Antibody Fv variants against a bacterial ester cyclase

The target is a bacterial ester cyclase: MMSSSRNAEIVRDYHERVWVLDDLTAIDEHWSPSASVAVTGFDSSTLDAIRADAERYRGAFIDVDAQILDIIAEGDKVALHWRTSGRHVGPYGSVGATGRVITMEGMDIFRLADGLIVDCQSLWDGLSVYEQLGVLQYPE

The starting Fv, numbered sequentially along each chain: VH: QVQLQQWGAGLLKPSETLSLTCAVYGGSIDDNRWSWIRQPPGKGLEWIGEILQGGLTLYNPSLKSRVTMSVDTSKNQFSLKVSSVTAADTAVYFCARAKRSMIAMDVWGKGTTVTVSS VL: QSVLTQPPSASGTPGQRVSISCSGSSSNGKIVFVWWYQQLPGTAPKLLIFDKNNRPSGVPDRFSGSKSGTSASLAISGLRSEDEADYYCAARYIGSPDTVFGTGTKVTVL

The two are predicted to dock like this:
Amino acid sequence: MMSSSRNAEIVRDYHERVWVLDDLTAIDEHWSPSASVAVTGFDSSTLDAIRADAERYRGAFIDVDAQILDIIAEGDKVALHWRTSGRHVGPYGSVGATGRVITMEGMDIFRLADGLIVDCQSLWDGLSVYEQLGVLQYPE
Amino acid sequence: QVQLQQWGAGLLKPSETLSLTCAVYGGSIDDNRWSWIRQPPGKGLEWIGEILQGGLTLYNPSLKSRVTMSVDTSKNQFSLKVSSVTAADTAVYFCARAKRSMIAMDVWGKGTTVTVSS
Amino acid sequence: QSVLTQPPSASGTPGQRVSISCSGSSSNGKIVFVWWYQQLPGTAPKLLIFDKNNRPSGVPDRFSGSKSGTSASLAISGLRSEDEADYYCAARYIGSPDTVFGTGTKVTVL
């Protein structure tokens, strides 16, 4: 039986190894092989999508500063509030390198079983990224 | 261990093109980032631009229309051109390494004084 | 164009603490990266502080930096005569592709 404090340590180690240290082996160590990931507004996906997303981000941005702003554990769930900055130097969707520094911020809710992440729901402000890249304008 | 040696023409007439070269010793040009910075006499530092991995170049927006930077990998050198110079381009020009692991310009050339006659 | 404003001069006696401000406007947005450079007369700038408060090897710990929102600060504790130099901040802002240098501060040791 895993405590919520231990679950928070697992999520922190996963986040730091992937997003600070560029160590994608942490995905295989901390995630259940059958885990699902959902980003609000998109279909659920598998671990291959997590790996691809990390690789896509690292291909598009350099000088990455990934921060945990807050981490809260209750029962089998961990909520993570994160902020990541980077300099845009490669393709991000259809947007070619702009050199602009962007900051993205979001929240993830992880669910763990037996010390493994089995589920994650992620919410982050993708429109803000395109606005900061200078390619998105809102109607007034 | 990385050392930079820079050179180029120091006296120009208005409308000419400034051309400077910086040679990299003690490291490969492909392994780091490279910058040009200038300092007019008695004034502060002004960033001109940066060459990133893969050859992407980023320029100070106020200079972008007149500035070109390039890399010669075979010679382990990078260069700066500034077209249509005026007296306002009179400055000491520095090349620098922007070290990836520090995200900082940690090694600088000694500077090349460029004077544009009025 | 973005401007980073520094006081034109600062002074202290040996052993004192001197602080140099580096102020951007709120319209520039938040500073993501901050650097500090020391420039002795007739020489190229030398990196003192990177990534807010990190020092390259060989820079003494009496040099320290901080960053908050649109502003940054360099502190020199235990001021020495060899610290007499020009000091420049540099920053990179959210949403901007360029590096902006501050206006520069001449430090005089009295």
């Amino acid at each position: 039986m895993m405590s919520s404090s231990r679950n928070a340590e697992i999520v922190r180690d996963y986040h730091e190894r992937v997003w600070v240290l560029d160590d994608l082996t942490a995905i295989d160590e901390h995630w259940s092989p059958s885990a699902s990931v959902a980003v609000t507004g998109f279909d659920s996906s598998t671990l291959d999508a997590i790996r691809a997303d990390a690789e896509r981000y690292r291909g598009a941005f350099i000088d990455v500063d990934a921060q945990i702003l807050d981490i809260i554990a209750e029962g089998d769930k961990v909520a993570l509030h994160w902020r990541t900055s980077g300099r845009h130097v490669g393709p991000y969707g259809s947007v070619g390198a702009t050199g602009r520094v962007i900051t993205m911020e979001g929240m993830d809710i992880f669910r763990l079983a037996d010390g493994l992440i089995v589920d994650c729901q992620s919410l982050w402000d993708g429109l803000s990224v395109y606005e900061q890249l200078g390619v998105l304008q809102y109607p007034e | 261990q990385v050392q930079l040696q820079q050179w180029g023409a120091g006296l120009l007439k208005p409308s000419e093109t400034l051309s400077l070269t910086c040679a990299v010793y003690g490291g490969s040009i492909d392994d780091n980032r490279w910058s040009w910075i200038r300092q007019p006499p008695g004034k502060g530092l002004e960033w001109i631009g940066e060459i990133l991995q893969g050859g992407l170049t980023l320029y100070n927006p106020s200079l972008k229309s007149r500035v070109t930077m390039s890399v010669d990998t075979s010679k382990n050198q990078f260069s700066l051109k500034v077209s249509s110079v005026t007296a306002a381009d009179t400055a000491v020009y520095f090349c620098a390494r922007a070290k990836r692991s520090m995200i900082a310009m940690d090694v600088w050339g000694k500077g090349t004084t460029v004077t544009v006659s009025s | 164009q973005s401007v980073l404003t520094q006081p034109p001069s600062a002074s202290g006696t040996p052993g004192q603490r001197v602080s140099i401000s580096c102020s951007g406007s709120s319209s520039n947005g938040k500073i993501v990266f901050v650097w500090w450079y020391q420039q002795l007369p007739g020489t190229a700038p030398k990196l003192l502080i990177f990534d807010k408060n990190n020092r390259p090897s060989g820079v003494p710990d009496r040099f320290s930096g901080s960053k908050s929102g649109t502003s940054a600060s360099l502190a020199i504790s235990g001021l020495r005569s060899e610290d007499e130099a020009d000091y420049y901040c540099a920053a990179r802002y959210i949403g901007s592709p360029d590096t902006v240098f501050g206006t520069g501060t001449k430090v005089t040791v009295l």

All structures and changes in binding here are computed, not measured.

Round 1. Think of light-chain G95Q as a predicted downgrade to binding. It adds a polar side chain to a flexible spot in CDR-L3, but neither version docks convincingly, so contacts can't explain the drop. The starting design remains the reference, meaning the best so far.

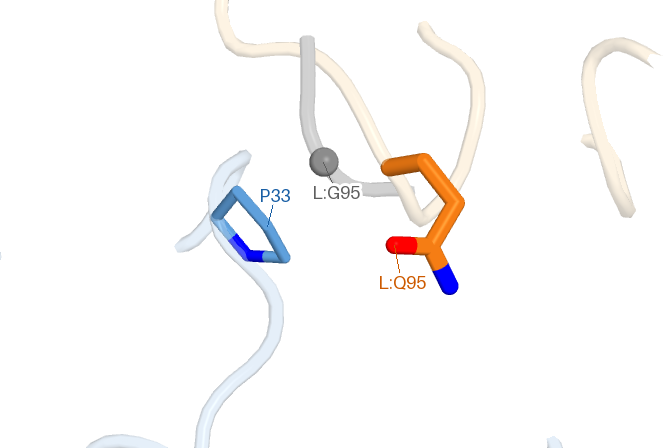
Light-chain G95Q near target P33, with the old binder overlaid on the new pose (old side chain gray, new orange, target blue). These views use one predicted model apiece and draw its polar contacts as dashes; the text counts only contacts that most of the models share.

Round 2. Introducing light-chain I94Y and P97H lowers predicted affinity. CDR-L3 gains two aromatic rings and loses a backbone-stiffening proline. There is still no reliable pose, and neither mutation can be blamed individually.

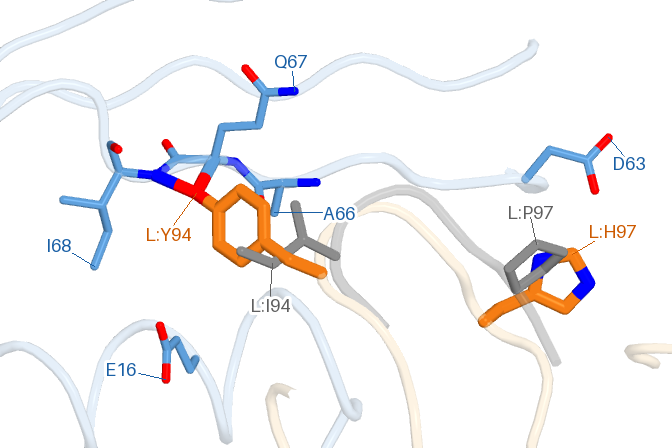
Light-chain I94Y and P97H near target E16, D63 and Q67, with the old binder overlaid on the new pose.

Round 3. Carrying light-chain G95T, the binder is predicted to bind worse than the reference. Threonine is smaller than glutamine but also restricts the backbone more than glycine does. With the docking uncertain, that is only a possible cause.

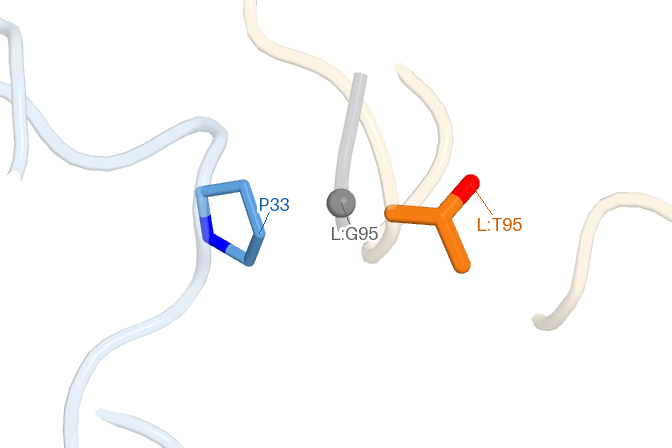
Light-chain G95T near target P33, with the old binder overlaid on the new pose.

Round 4. Think of light-chain I94L as a downgrade in modelled binding. Only the branching of this hydrophobic side chain changes, and there is no trustworthy interface to show why that matters.

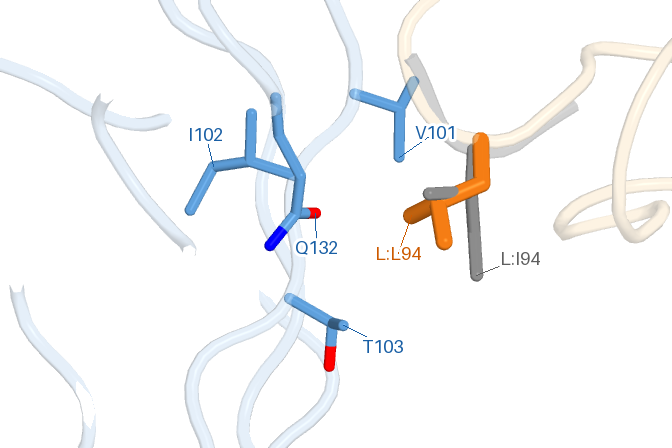
Light-chain I94L with target V101, I102, T103 and Q132.

Round 5. Introducing heavy-chain R33L and light-chain F33L reduces computed affinity. CDR-H1 loses a positive charge and CDR-L1 an aromatic ring. The effects can't be separated, the placement remains unresolved, and the starting design is still the reference.

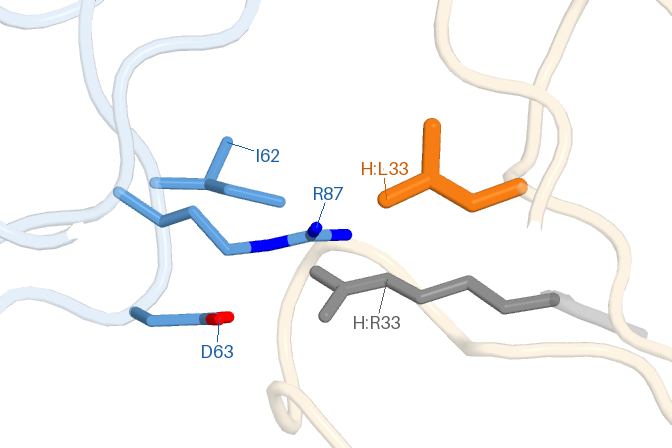
Heavy-chain R33L with target I62, D63 and R87.

Round 6. Carrying heavy-chain R33K and light-chain D51N, the binder is greatly improved over the reference in predicted binding. A well-defined pose appears, in which heavy-chain K33 forms a salt bridge with target D63, despite sitting near the like charge of target R87. Light-chain N51, in CDR-L2, makes no consistent target contact, though removing its charge could help indirectly. Neither mutation is tested alone, and both carry forward in the new reference.

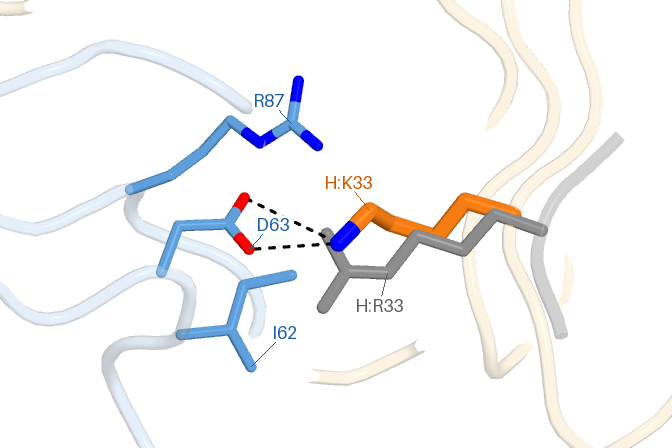
Heavy-chain R33K with target I62, D63 and R87.

Round 7. Think of light-chain G95I as a large predicted downgrade. In the reference, the glycine backbone hydrogen-bonds to target R100 and to the backbone of target V101. With isoleucine, the pose becomes uncertain, perhaps because a branched side chain hinders that close approach.

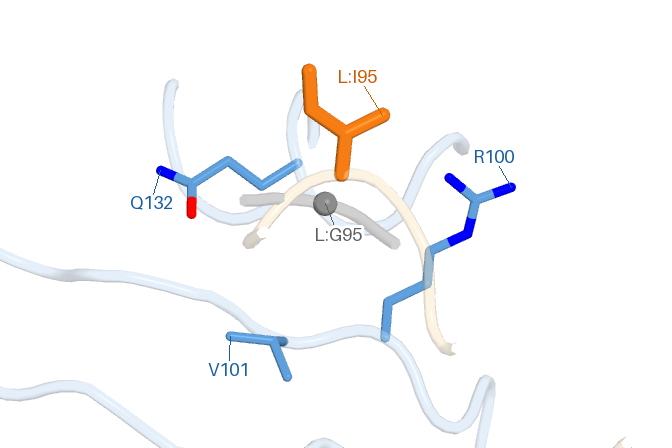
Light-chain G95I overlaid on the earlier pose, with target R100, V101 and Q132.

Round 8. Introducing light-chain F33V sharply lowers expected affinity. The phenylalanine rests against target D63, S85 and V101, whereas the valine variant has no dependable pose. Valine is probably too small to cover that patch.

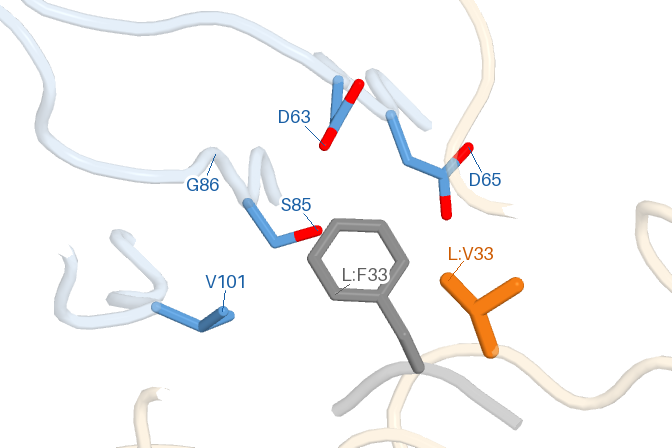
Light-chain F33V with target D63, D65, S85, G86 and V101.

Round 9. Carrying heavy-chain I103F, the binder is severely impaired in modelled binding relative to the reference. This CDR-H3 isoleucine lies against target D63 and R87, and with phenylalanine the Fv no longer docks clearly. The ring keeps the hydrophobic character but may not fit the space.

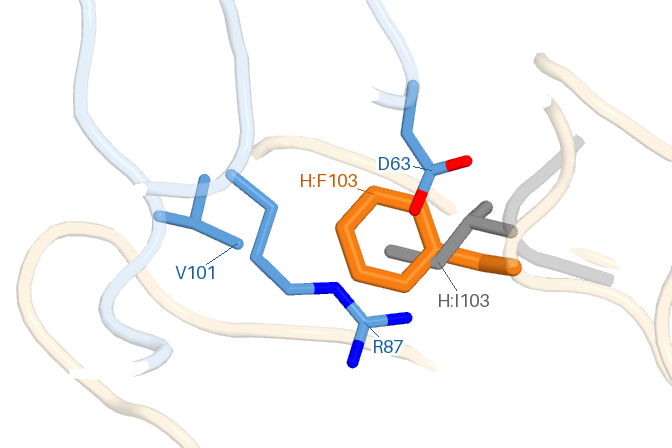
Heavy-chain I103F with target D63, R87 and V101.

Round 10. Think of heavy-chain L52K as a major downgrade to predicted binding. The CDR-H2 leucine leans on target R87, so lysine would put one positive charge beside another. Repulsion plausibly explains why no convincing pose remains.

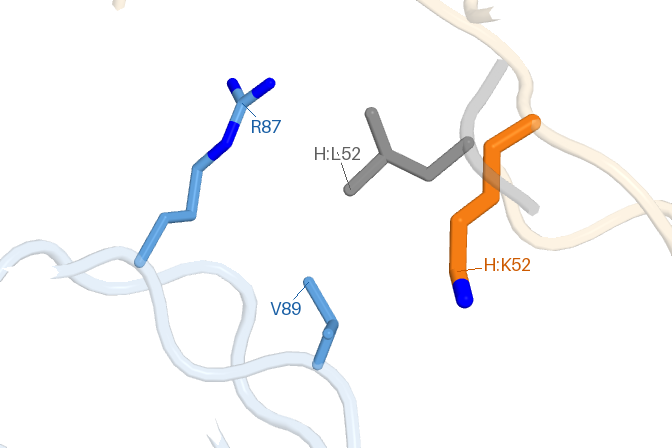
Heavy-chain L52K overlaid on the earlier pose, with target R87 and V89.

Round 11. Introducing heavy-chain I103E greatly reduces computed affinity. The isoleucine's packing against target D63 and R87 gives way to an unresolved interface. Glutamate might pair with the arginine, but it would also crowd the negative aspartate, which likely costs more.

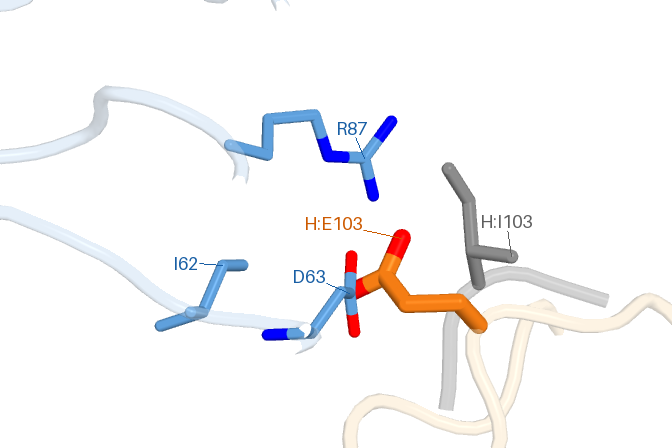
Heavy-chain I103E overlaid on the earlier pose, with target I62, D63 and R87.

Round 12. Carrying light-chain G95E, the binder falls far below the reference in predicted binding. The pose that lets glycine hydrogen-bond to target R100 and V101 is no longer found reliably. Polar, hydrophobic and acidic replacements have all done worse, suggesting that the problem is having a side chain here at all.

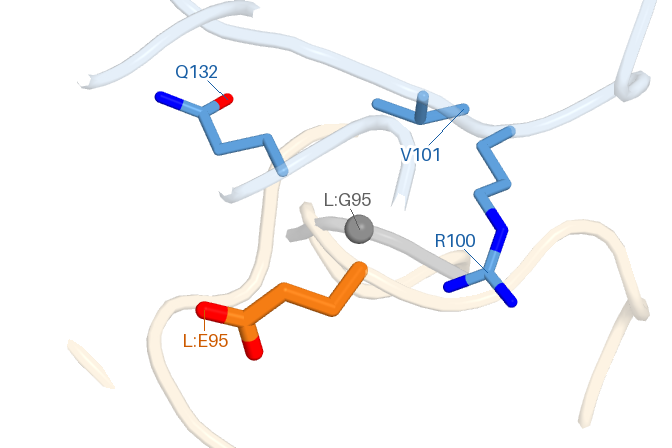
Light-chain G95E overlaid on the earlier pose, with target R100, V101 and Q132.

Round 13. Think of heavy-chain I103V as roughly neutral for predicted binding. Valine keeps the contact with target D63 but no longer reaches target R87, and light-chain R92 loses its hydrogen bond to the backbone of target G99. A compact, branched hydrophobic residue seems sufficient here. The reference keeps isoleucine.

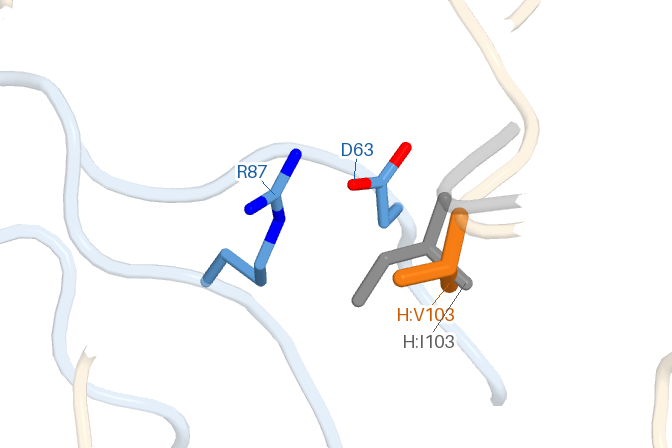
Heavy-chain I103V with target D63 and R87.

Round 14. Introducing light-chain Y93F raises predicted affinity. This CDR-L3 ring only grazes target V101, with or without its hydroxyl, and the hydrogen bond from light-chain R92 to target G99 disappears here too. The contacts don't explain the gain. The mutation joins the reference.

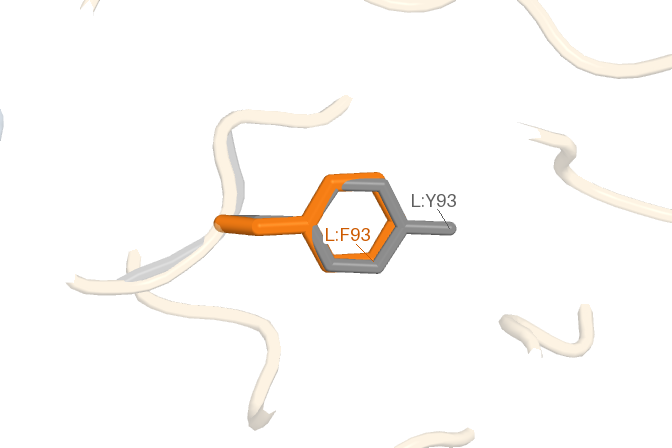
Light-chain Y93F, with no target residue near enough to draw.

Round 15. Carrying light-chain F33N, the binder is expected to bind far more weakly than the reference. The phenylalanine now covers target S85, G86 and V101, while asparagine merely brushes S85 and V101. Heavy-chain I103 also loses contact with target R87. A new salt bridge from light-chain R92 to target D63 and a hydrogen bond from the light-chain P97 backbone to target R87 don't compensate. As with valine, the ring's broad surface seems to be what is missing.

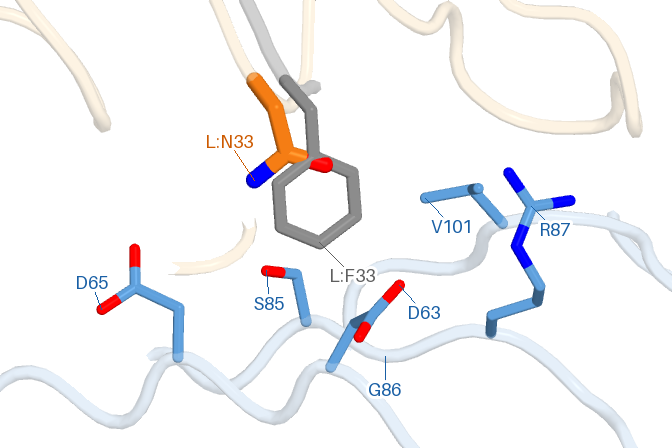
Light-chain F33N with target D63, S85, G86, R87 and V101.

Round 16. Think of light-chain G95L as a steep downgrade in computed binding. Leucine keeps the backbone hydrogen bond with target V101 but loses the one to target R100. It touches target Q132, while light-chain I94 shifts from that residue to target V101. Heavy-chain L52 moves from target R87 to I62 and V89, and light-chain F33 leaves target G86. Making room for the side chain apparently disturbs the fit of both chains.

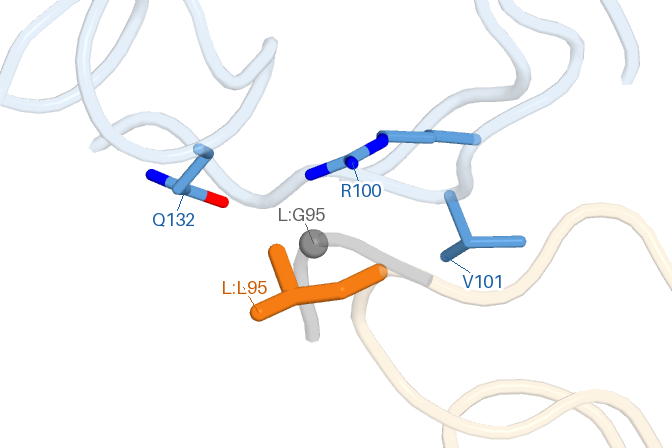
Light-chain G95L with target R100, V101 and Q132.

Round 17. Introducing light-chain R92V raises modelled affinity. The CDR-L3 arginine presses against target V101 and R87, bringing two positive charges together, whereas valine keeps only the hydrophobic contact with V101. Around target R87, heavy-chain L58 moves in from target G99, the light-chain P97 backbone adds a hydrogen bond, and the charge of heavy-chain K33 is no longer close. The salt bridge from heavy-chain E50 to that arginine is lost, but reduced repulsion and the new contacts probably outweigh it. The mutation is kept.

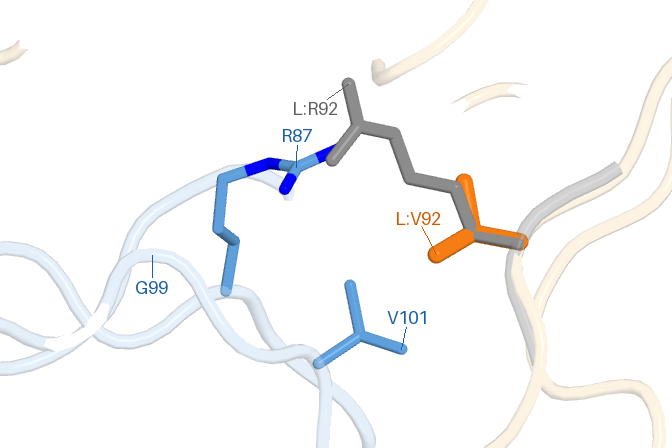
Light-chain R92V with target R87, G99 and V101.

The best design overall combines heavy-chain R33K with light-chain D51N, R92V and Y93F. It has a confidently modelled interface and is predicted to bind far better than the start.

Its sequence: VH: QVQLQQWGAGLLKPSETLSLTCAVYGGSIDDNKWSWIRQPPGKGLEWIGEILQGGLTLYNPSLKSRVTMSVDTSKNQFSLKVSSVTAADTAVYFCARAKRSMIAMDVWGKGTTVTVSS VL: QSVLTQPPSASGTPGQRVSISCSGSSSNGKIVFVWWYQQLPGTAPKLLIFNKNNRPSGVPDRFSGSKSGTSASLAISGLRSEDEADYYCAAVFIGSPDTVFGTGTKVTVL

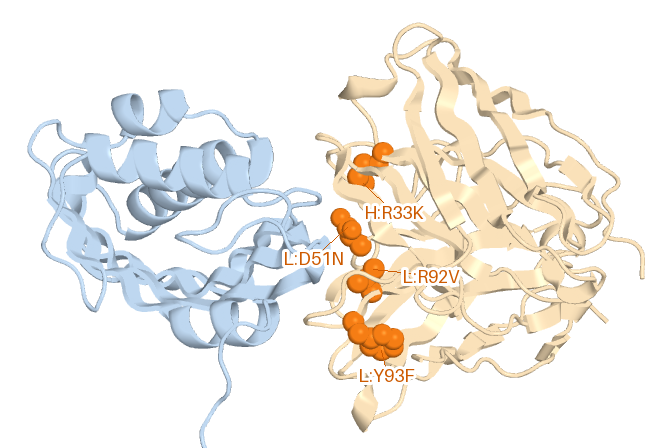
The whole final complex, target pale blue and binder pale orange, with side chains that differ from the start as orange spheres.

The predictions favor a binder that covers target D63, R87 and the stretch from G99 to V101. At target D63, they favor a salt bridge from heavy-chain K33, although that lysine's benefit is never separated from that of light-chain N51. The backbones of heavy-chain M102 and I103 hydrogen-bond to the same aspartate. Heavy-chain position 103 suits isoleucine or valine, but not a bulky ring or an acid.

Around target R87, the models prefer uncharged packing from heavy-chain L52 and L58, with heavy-chain L56 against nearby target V89. Target V101 is best met by hydrophobic light-chain V32, F33 and V92, with the large F33 ring also covering target S85 and G86. The backbones of light-chain G95 and S96 pair with that of target V101, flanked by light-chain I94 on target Q132 and light-chain P97 on target G99 and R100. Phenylalanine is preferred to tyrosine at light-chain position 93, for no evident reason.

For predicted binding, avoid positive charge at heavy-chain position 52 or light-chain position 92, a smaller residue in place of light-chain F33, and replacing light-chain G95, where every substitute tried does worse.